Changing a nanobody against a Mucilaginibacter thioesterase

Target, the thioesterase or one domain of it: MEELTICYEYDFALTVRKKNGRLYKNHHIGAIGISFSTALFDAYTILKKQKCEILAINHVKAKSIAFAFDKDGAAVKISLKDRPPVMPDDYEKELSRLPKKH

Starting nanobody, numbered sequentially along the chain: QVQLVETGGGLVQAGGSLRLSCAASGNTSRIKIMGWYRQAPGKQRELVAAINDDGGTMYADSVQGRFTISRDNAKNAVYLQMNSLTPEDTAVYFCNAQNGYGSISEDYRAYWGQGTQVTVSS

The predicted pose of the binder on its target:
């Protein structure tokens, strides 16, 4: 019996400031993580490399299918009905954990 | 495949410090995020700290200001400096590595170490 690691795929709708200084209020980005926080961190990392700054999380959806991995890394698709992701109730707190600009 | 080896756990008095180390070996080129999770008896595994490949860090609220995650890219290693420890920090600490950055779901991989026990006595 092996404990499975479940990874979730999220679609974040964000308000971002792009490198030209303009705000984009419905910027969508997908990311995968073993938790909401790590998926958000992955999205942040992608946007930072593009010189974009996350200002707000407007909406987040979890995809209906996720992946589970055994200790050897073999993956299977699973239904979210049995293992729904924990969604945060405070997006500002989630953002506060991301790296500071300085 | 990626193998993660943790070292540095042990018994320490409240107020003390420990430094955990995790070395990654194998096919490490796809790993973008490494971090530490912890699990106390009867509780779910929770994020402690994470670091991405350009040095950005993230911390759980309960450890912010007391713990510092860092990495040595040449050694494919990450470290967790734990200061001002309290009994509530007692747990098994697991190193984790994830490939990320827009990977499609079928290519995503996550790896765990065996865990190292940290016990903080009052």
């Amino acid at each position: 019996m092996e404990e499975l690691t479940i990874c979730y795929e999220y679609d974040f709708a964000l308000t971002v400031r792009k490198k030209n200084g303009r705000l984009y209020k419905n910027h969508h980005i997908g990311a995968i993580g073993i938790s909401f926080s790590t998926a958000l961190f992955d999205a942040y990392t992608i946007l930072k490399k593009q010189k974009c700054e996350i200002l707000a999380i407007n909406h987040v959806k979890a995809k209906s299918i996720a992946f589970a991995f055994d200790k050897d890394g073999a993956a299977v698709k699973i239904s979210l009905k049995d293992r729904p992701p924990v969604m945060p109730d405070d997006y500002e707190k989630e953002l506060s954990r991301l790296p500071k600009k300085h | 495949q990626v193998q993660l080896v943790e070292t540095g756990g042990g018994l320490v008095q409240a107020g003390g410090s420990l430094r955990l180390s995790c070395a990654a070996s194998g096919n490490t080129s796809r790993i973008k995020i490494m971090g530490w999770y912890r699990q106390a008896p009867g509780k779910q595994r929770e994020l402690v700290a994470a670091i991405n490949d350009d040095g950005g860090t993230m911390y759980a609220d309960s450890v912010q200001g007391r713990f510092t995650i860092s990495r040595d890219n040449a050694k494919n290693a990450v470290y967790l400096q734990m200061n001002s420890l309290t009994p509530e920090d007692t747990a098994v600490y697991f190193c984790n590595a994830q490939n990320g950055y827009g990977s499609i779901s079928e290519d995503y991989r996550a790896y765990w170490g065996q865990g190292t026990q940290v016990t903080v006595s009052s």

All structures here are computed, and so is every verdict on whether a change strengthens, weakens or maintains binding; nothing is measured.

1. What do Gly56Thr, Thr57Leu and Asn96Tyr do to the starting nanobody, our first baseline? In CDR2, Gly56 and Thr57 graze target Phe41 and Pro99, and Thr57 also Arg97; in CDR3, Asn96 brushes target Ile34.

Prediction: The mutant scores below the baseline and is dropped. Thr56 packs against target Phe41 and hydrogen-bonds to Lys48, while Tyr96 meets target Ile34 and Thr38. Binder Met58 loses target Thr38, but no single change can be blamed.

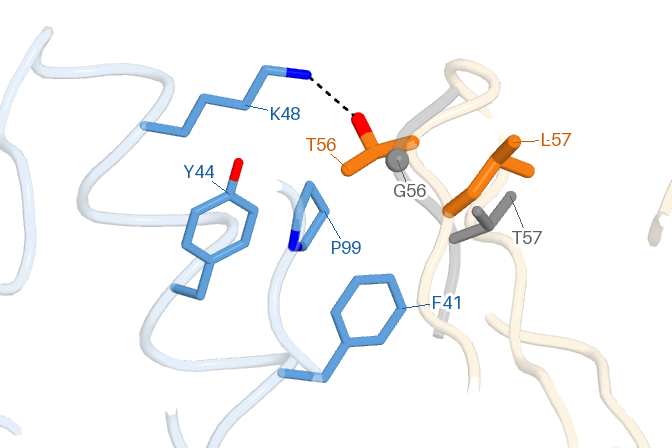
Gly56Thr and Thr57Leu near target Phe41, Tyr44, Lys48 and Pro99, with old side chains gray, new ones orange and target residues blue. The close-ups each come from a single predicted structure, whose polar contacts are dashed; some don't hold up in repeat predictions, and the text doesn't count them.

2. How does CDR3 respond to Gln98Leu, Gly100Glu and Tyr101Ser? Gln98 skims target Gly33, Ile34 and Thr38, Gly100 skims target Asp42, and Tyr101 rests on target Asp42, Thr45 and Ile46.

Prediction: Computed binding goes down, so the baseline stays. Leu98 only brushes target Thr38, and neither Glu100 nor Ser101 holds a contact. Losing the tyrosine's packing may contribute.

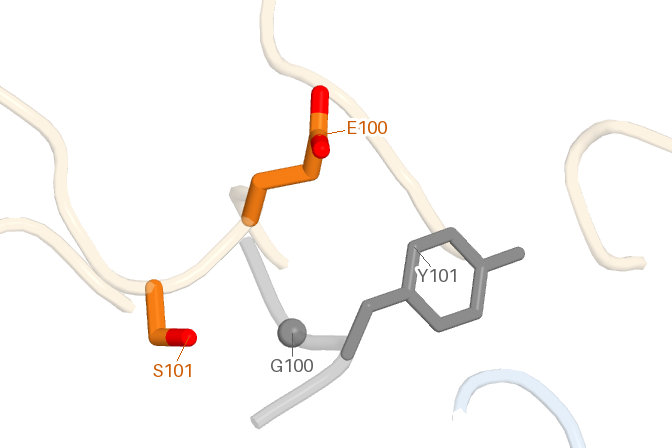
Tyr101Ser and Gly100Glu, with the old binder laid onto the new pose and no target residue near enough to draw.

3. What about Gly56Arg alone? This CDR2 glycine makes only glancing contact with target Phe41 and Pro99.

Prediction: The change is expected to reduce affinity and is not kept. Arg56 hydrogen-bonds to target Tyr44 and lies against Tyr44, Lys48 and Pro99. Placing a positive charge beside that lysine probably outweighs the added contact.

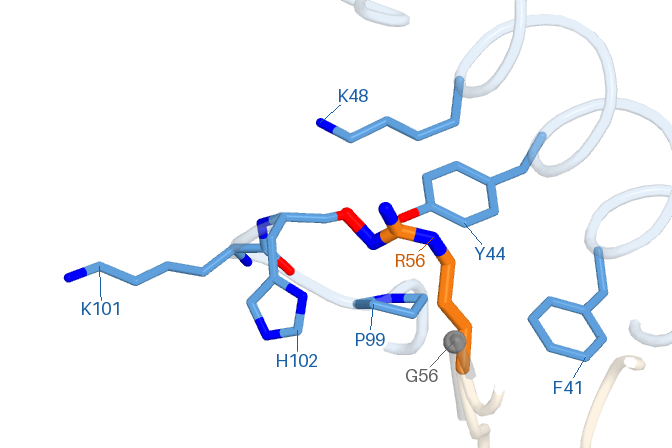
Gly56Arg with target Phe41, Tyr44, Lys48, Pro99, Lys101 and His102.

4. What follows from Met58Lys in CDR2? The methionine nestles against target Ser37, Thr38, Phe41 and Arg97.

Prediction: The mutant scores far below the baseline and is discarded. No binding pose can be modelled with confidence. Lysine likely brings a charge into a spot suited to a nonpolar chain, where target Arg97 would also repel it.

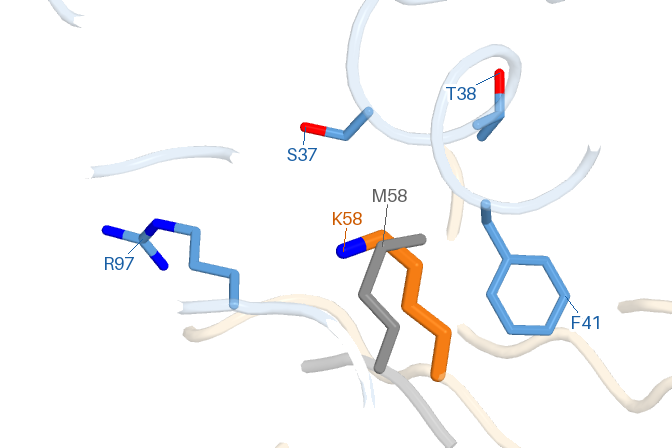
Met58Lys with target Ser37, Thr38, Phe41 and Arg97.

5. What does Tyr108Phe do in CDR3? The tyrosine sits on target Cys7, Ile32 and Phe69.

Prediction: Predicted affinity is higher, and this mutant becomes the baseline. Phe108 packs against target Ile32 and Phe67, and the backbone of binder Gly102 gains a hydrogen bond to target Asp42. The hydrophobic patch probably prefers a ring without a hydroxyl, which is costly to remove from water.

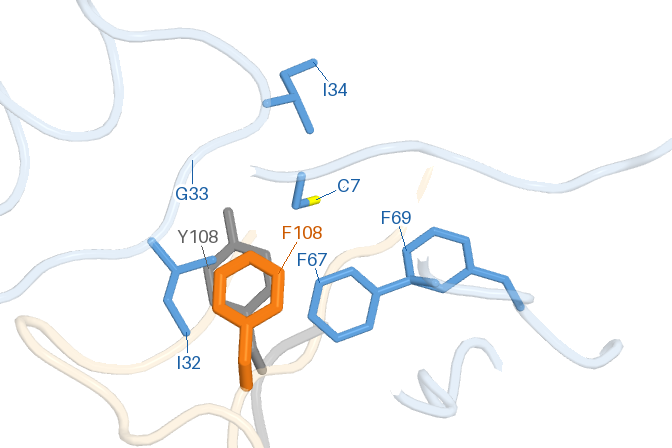
Tyr108Phe with target Cys7, Ile32, Gly33, Ile34, Phe67 and Phe69.

6. How does Ser105Phe fare? In the current baseline, this CDR3 serine has no lasting contact with the target.

Prediction: Computed binding is about level, and Ser105 stays. Phe105 reaches target Ile65, Phe67 and Lys77, and binder Phe108 picks up target Cys7. The contacts do not explain why this extra packing brings no clear gain.

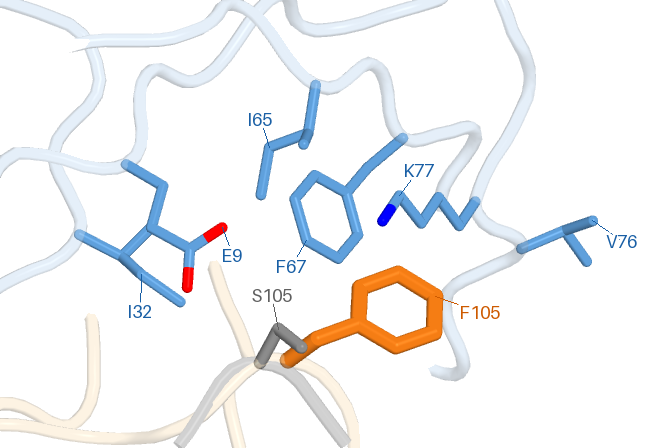
Ser105Phe with target Glu9, Ile32, Ile65, Phe67, Val76 and Lys77.

7. What comes of Gly102Ser, Ser105Glu and Phe108Arg, all in CDR3? Gly102 makes its backbone hydrogen bond to target Asp42, Ser105 is free, and Phe108 covers target Ile32 and Phe67.

Prediction: Predicted binding is weaker, and the baseline holds. Arg108 forms a salt bridge with target Asp42 but leaves Phe67. Ser102 lacks the backbone bond, and Glu105 approaches the similarly charged target Glu9. Any of these could offset the new bridge.

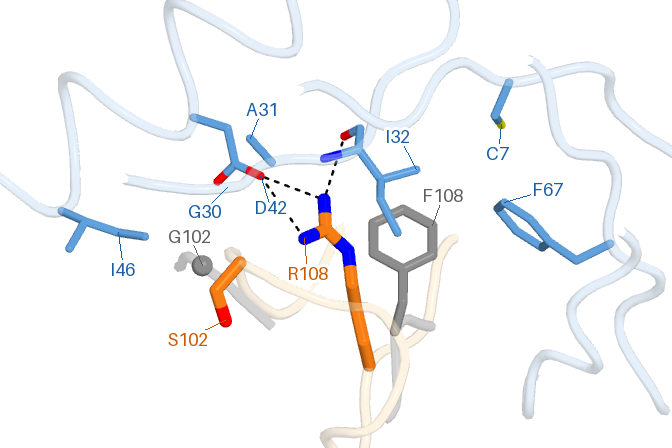
Gly102Ser and Phe108Arg with target residues including Ile32, Asp42, Ile46 and Phe67.

8. What happens with Ile33Phe, Asp54Glu and Gly102Leu? Ile33 in CDR1 leans on target Phe41 and Asp42, Asp54 in CDR2 pairs with target Lys49, and Gly102 bonds to target Asp42.

Prediction: This set scores below the baseline and is left behind. Phe33 adds target Thr45 and Glu54 keeps the salt bridge, but Leu102 loses the backbone hydrogen bond. The loop may need glycine's flexibility there, though that change is not isolated.

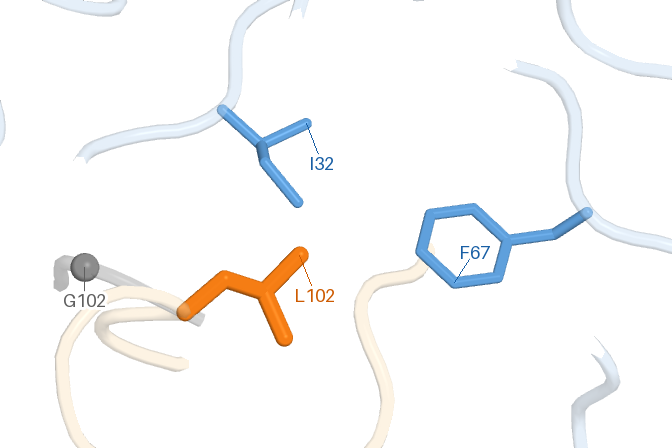
Gly102Leu near target Ile32 and Phe67, with the old binder laid onto the new pose.

9. What is the effect of Phe108Leu? The binder's ring lies against target Ile32 and Phe67.

Prediction: Predicted affinity is lower, so Phe108 remains. Leu108 touches target Ile32, Phe67 and Phe69, but binder Gly102 loses its bond to target Asp42. A flat ring may fill this patch and support the loop better than a branched chain does.

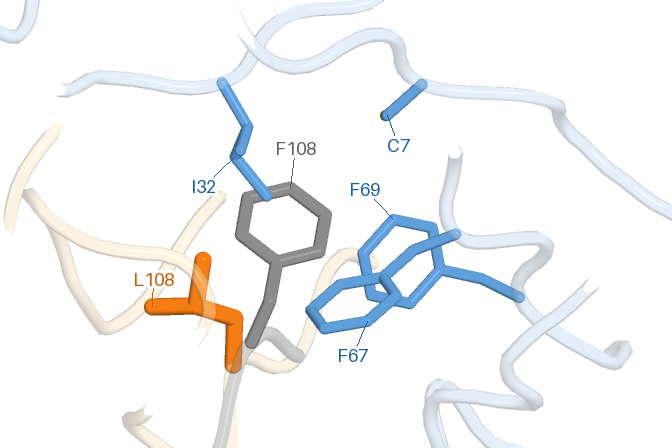
Phe108Leu with target Cys7, Ile32, Phe67 and Phe69.

10. Where do Gly56Asp, Gly100Thr and Asp107Gly lead? Gly56 grazes target Phe41 and Pro99; in CDR3, Gly100 grazes target Asp42 and Asp107 has no regular partner.

Prediction: Together they are expected to enhance affinity, and all three enter the baseline. The pose shifts, and Asp56 forms a salt bridge with target Lys48 while packing against Phe41, Tyr44 and Pro99. Binder Phe108 spreads onto target Cys7, Gly33 and Ile34, while Thr100 and Gly107 make little contact. Both the charge pairing and the reseated ring could help.

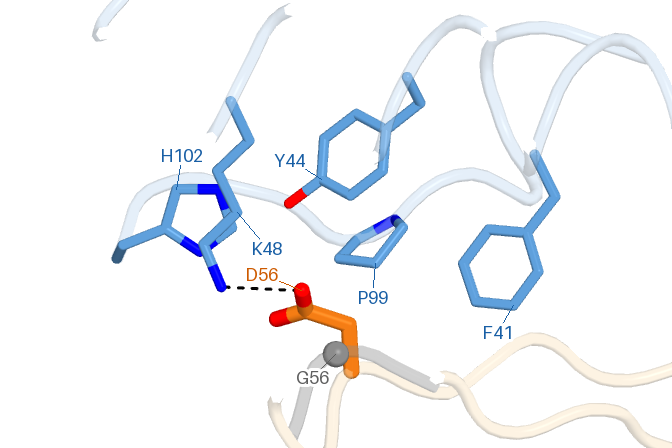
Gly56Asp with target Phe41, Tyr44, Lys48, Pro99 and His102.

11. What does Thr100Pro do by itself? This CDR3 threonine makes no consistent contact with the target.

Prediction: Computed binding goes down, and Thr100 stays. Pro100 packs against target Asp42, but binder Phe108 slips off target Gly33 and Ile34. In this setting, proline's rigid backbone may pull the loop out of position.

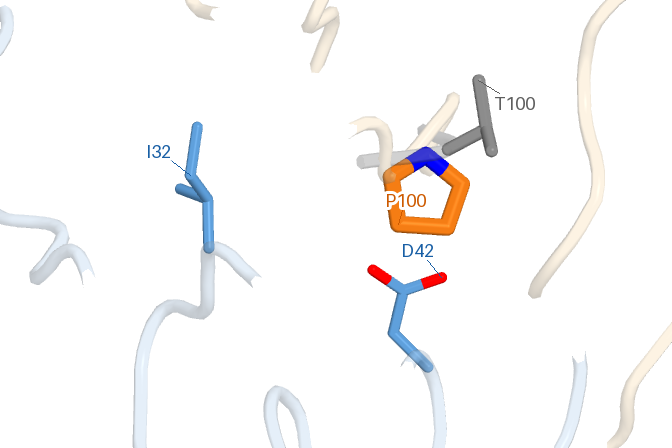
Thr100Pro with target Ile32 and Asp42.

12. What if Thr100Pro comes with Asn52Ser and Gln98Glu? Asn52 in CDR2 touches target Phe41 and hydrogen-bonds to Thr45. Gln98 skims target Ile32, Gly33, Ile34 and Thr38, and Thr100 is free.

Prediction: Predicted binding is weaker, leaving the baseline as it is. Ser52 keeps target Phe41 but loses Thr45, and Glu98 sits near the like charge of target Asp42. With Pro100 on that aspartate, binder Phe108 again leaves target Gly33 and Ile34. Each is a plausible cost.

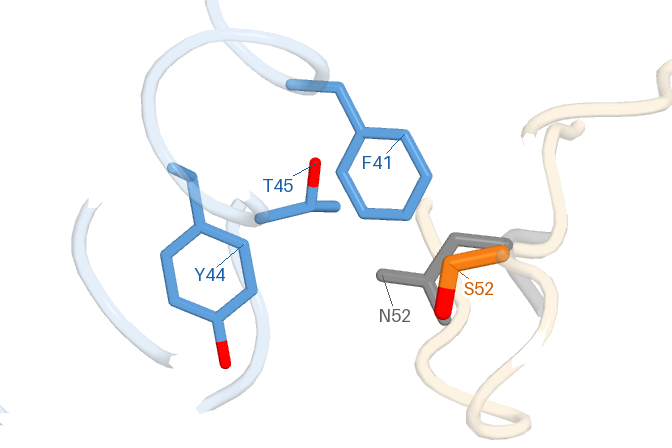
Asn52Ser with target Phe41, Tyr44 and Thr45.

13. How do Ile33Asn, Tyr101Ser and Phe108Met compare with the baseline? Ile33 rests on target Phe41 and Asp42, and Tyr101 now only brushes target Ile32, Asp42 and Ile46. Phe108 spans target Cys7, Ile32, Gly33, Ile34 and Phe67.

Prediction: The mutant scores below it and is set aside. In a shifted pose, Asn33 hydrogen-bonds to target Asp42, Ser101 is free, and Met108 retains only target Ile32. One polar bond probably cannot replace so much hydrophobic packing.

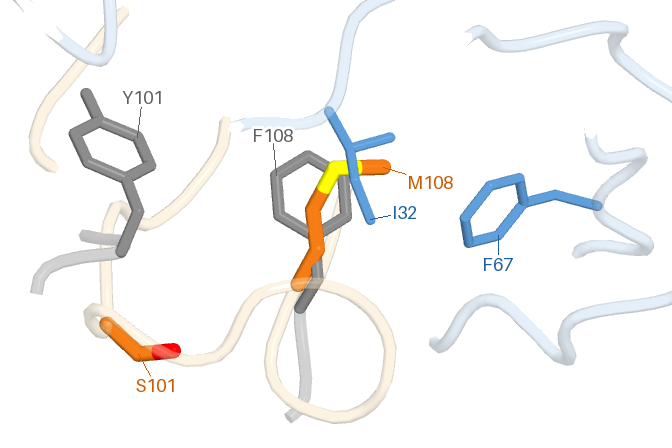
Phe108Met and Tyr101Ser near target Ile32 and Phe67, with the old binder laid onto the new pose.

14. What does the reversion Asp56Gly show? The aspartate pairs with target Lys48 and packs against Phe41, Tyr44 and Pro99.

Prediction: Predicted affinity is lower, so Asp56 is retained. Glycine gives up the salt bridge and most of the packing, the pose moves, and binder Phe108 loses target Cys7 and Gly33. This single change shows that Asp56 contributes in the model, perhaps partly by steadying the whole pose.

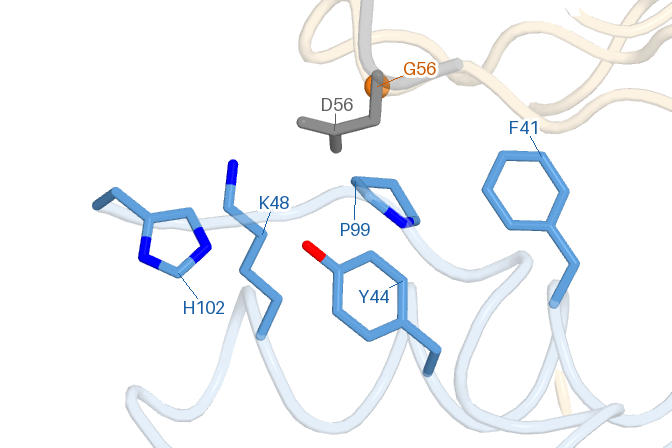
Asp56Gly with target Phe41, Tyr44, Lys48, Pro99 and His102.

15. What results from Asp54Ser, Tyr59Arg and Asn96Asp? In CDR2, Asp54 forms a salt bridge with target Lys49 and Tyr59 grazes target Arg97; in CDR3, Asn96 grazes target Ile34.

Prediction: The mutant scores about the same as the baseline and is not adopted. Ser54 loses the bridge, Arg59 remains peripheral, and Asp96 packs against target Ile34. The bridge may be dispensable, or the other changes may compensate.

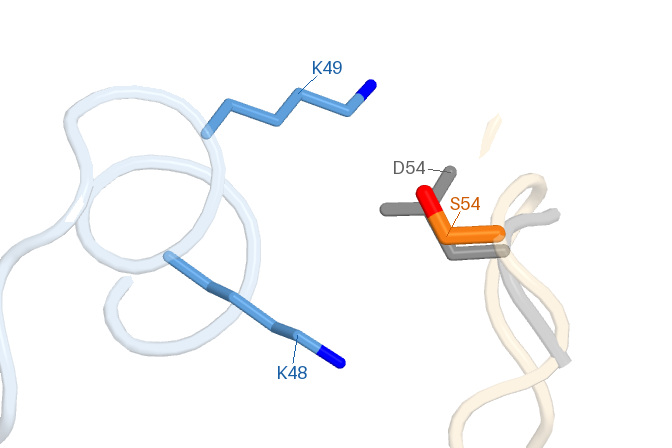
Asp54Ser with target Lys48 and Lys49.

16. What do Asp56Phe, Ile104Leu and Gly107Asn bring? Asp56 holds its salt bridge to target Lys48. In CDR3, Ile104 rests on target Ile32 and Gly107 skims target Phe67 and Ala75.

Prediction: They are expected to reduce affinity and are not carried forward. Phe56 touches the same target residues as aspartate but cannot pair charges, while Leu104 and Asn107 draw away. This fits a preference for negative charge at binder position 56 without isolating it.

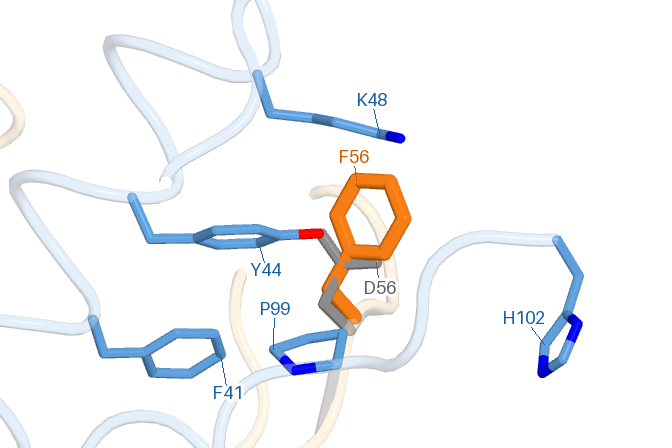
Asp56Phe with target Phe41, Tyr44, Lys48, Pro99 and His102.

17. How do Gln98Glu, Thr100Pro and Ile104Arg act together in CDR3? Gln98 lightly touches target Ile32, Gly33, Ile34 and Thr38, Thr100 is free, and Ile104 lies on target Ile32.

Prediction: Computed binding goes up, and all three join the baseline. Glu98 hydrogen-bonds to target Thr38 and packs against Ile34, Pro100 meets target Asp42, and binder Phe108 keeps its contacts. Unlike mutant 12, this one retains Asn52 and adds Arg104. The arginine has no stable target partner, but might alter the loop's shape or charge balance.

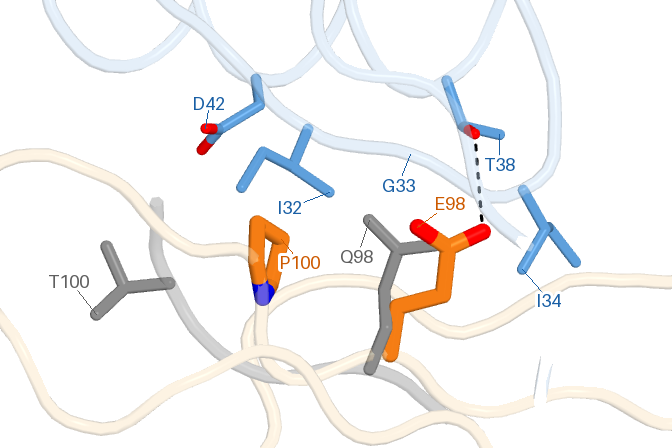
Gln98Glu and Thr100Pro with target Ile32, Gly33, Ile34, Thr38 and Asp42.

18. What happens to CDR3 with Tyr101Glu, Arg109Phe and Ala110His? Tyr101 now has no steady partner, Arg109 lies against target Phe69, and Ala110 brushes target Thr5 and Ile34.

Prediction: Predicted binding is weaker, and the baseline stands. The pose shifts: Glu101 reaches target Ile46, Phe109 loses target Phe69, and His110 only grazes target Ile32. Binder Glu98 also lets go of target Ile34 and Thr38, so disturbance of the loop is a likely cost.

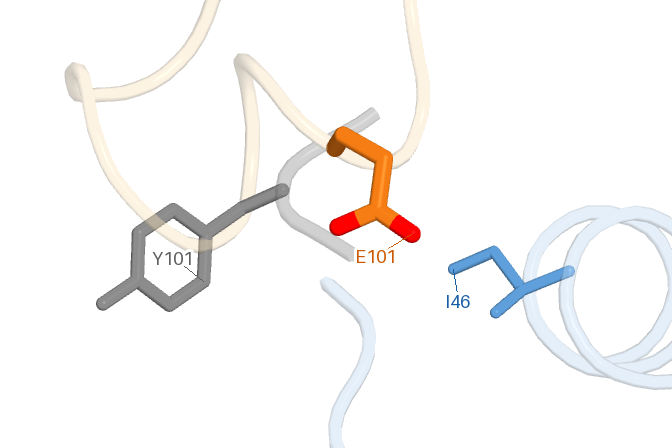
Tyr101Glu near target Ile46, with the old binder laid onto the new pose.

The best design is mutant 17, which scores far above the start and has a confidently predicted interface. Relative to the start, it carries Gly56Asp, Gln98Glu, Gly100Pro, Ile104Arg, Asp107Gly and Tyr108Phe.

Final sequence: QVQLVETGGGLVQAGGSLRLSCAASGNTSRIKIMGWYRQAPGKQRELVAAINDDGDTMYADSVQGRFTISRDNAKNAVYLQMNSLTPEDTAVYFCNAENPYGSRSEGFRAYWGQGTQVTVSS

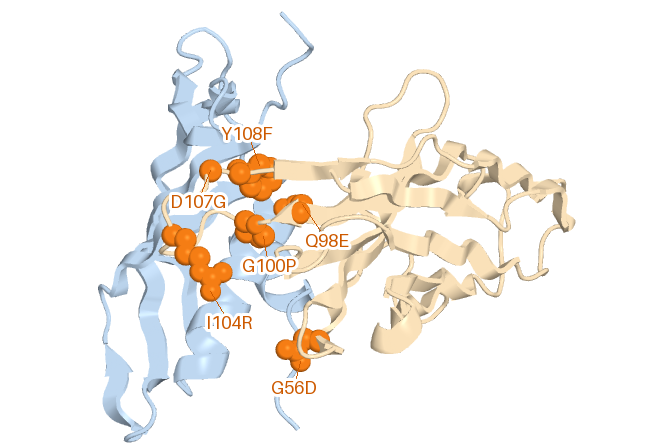
The whole final complex, with the target pale blue, the binder pale orange and side chains that differ from the start as orange spheres.

Against this target, the predictions favor covering two surfaces. On the helical one, binder Ile33, Ala50, Asn52 and Met58 surround target Phe41, with Asn52 hydrogen-bonding to target Thr45. Binder position 58 suits an uncharged, nonpolar chain, and position 56 an aspartate facing target Lys48. Framework Asp61, never varied, pairs with target Lys93 and Arg97.

On the hydrophobic surface of target Cys7, Ile32, Ile34 and Phe67, the predictions favor phenylalanine at binder position 108 over tyrosine or leucine. Binder Tyr37 and Trp112 also cover target Ile34, and binder Arg109 rests on target Phe69. Binder Glu98 and Pro100 are favored only in the design that also has Asn52 and Arg104.

The predictions argue against positive charge at binder positions 56 and 58 and, less firmly, against replacing binder Gly102. Added contacts alone do not ensure stronger predicted binding, especially when they unseat binder Phe108.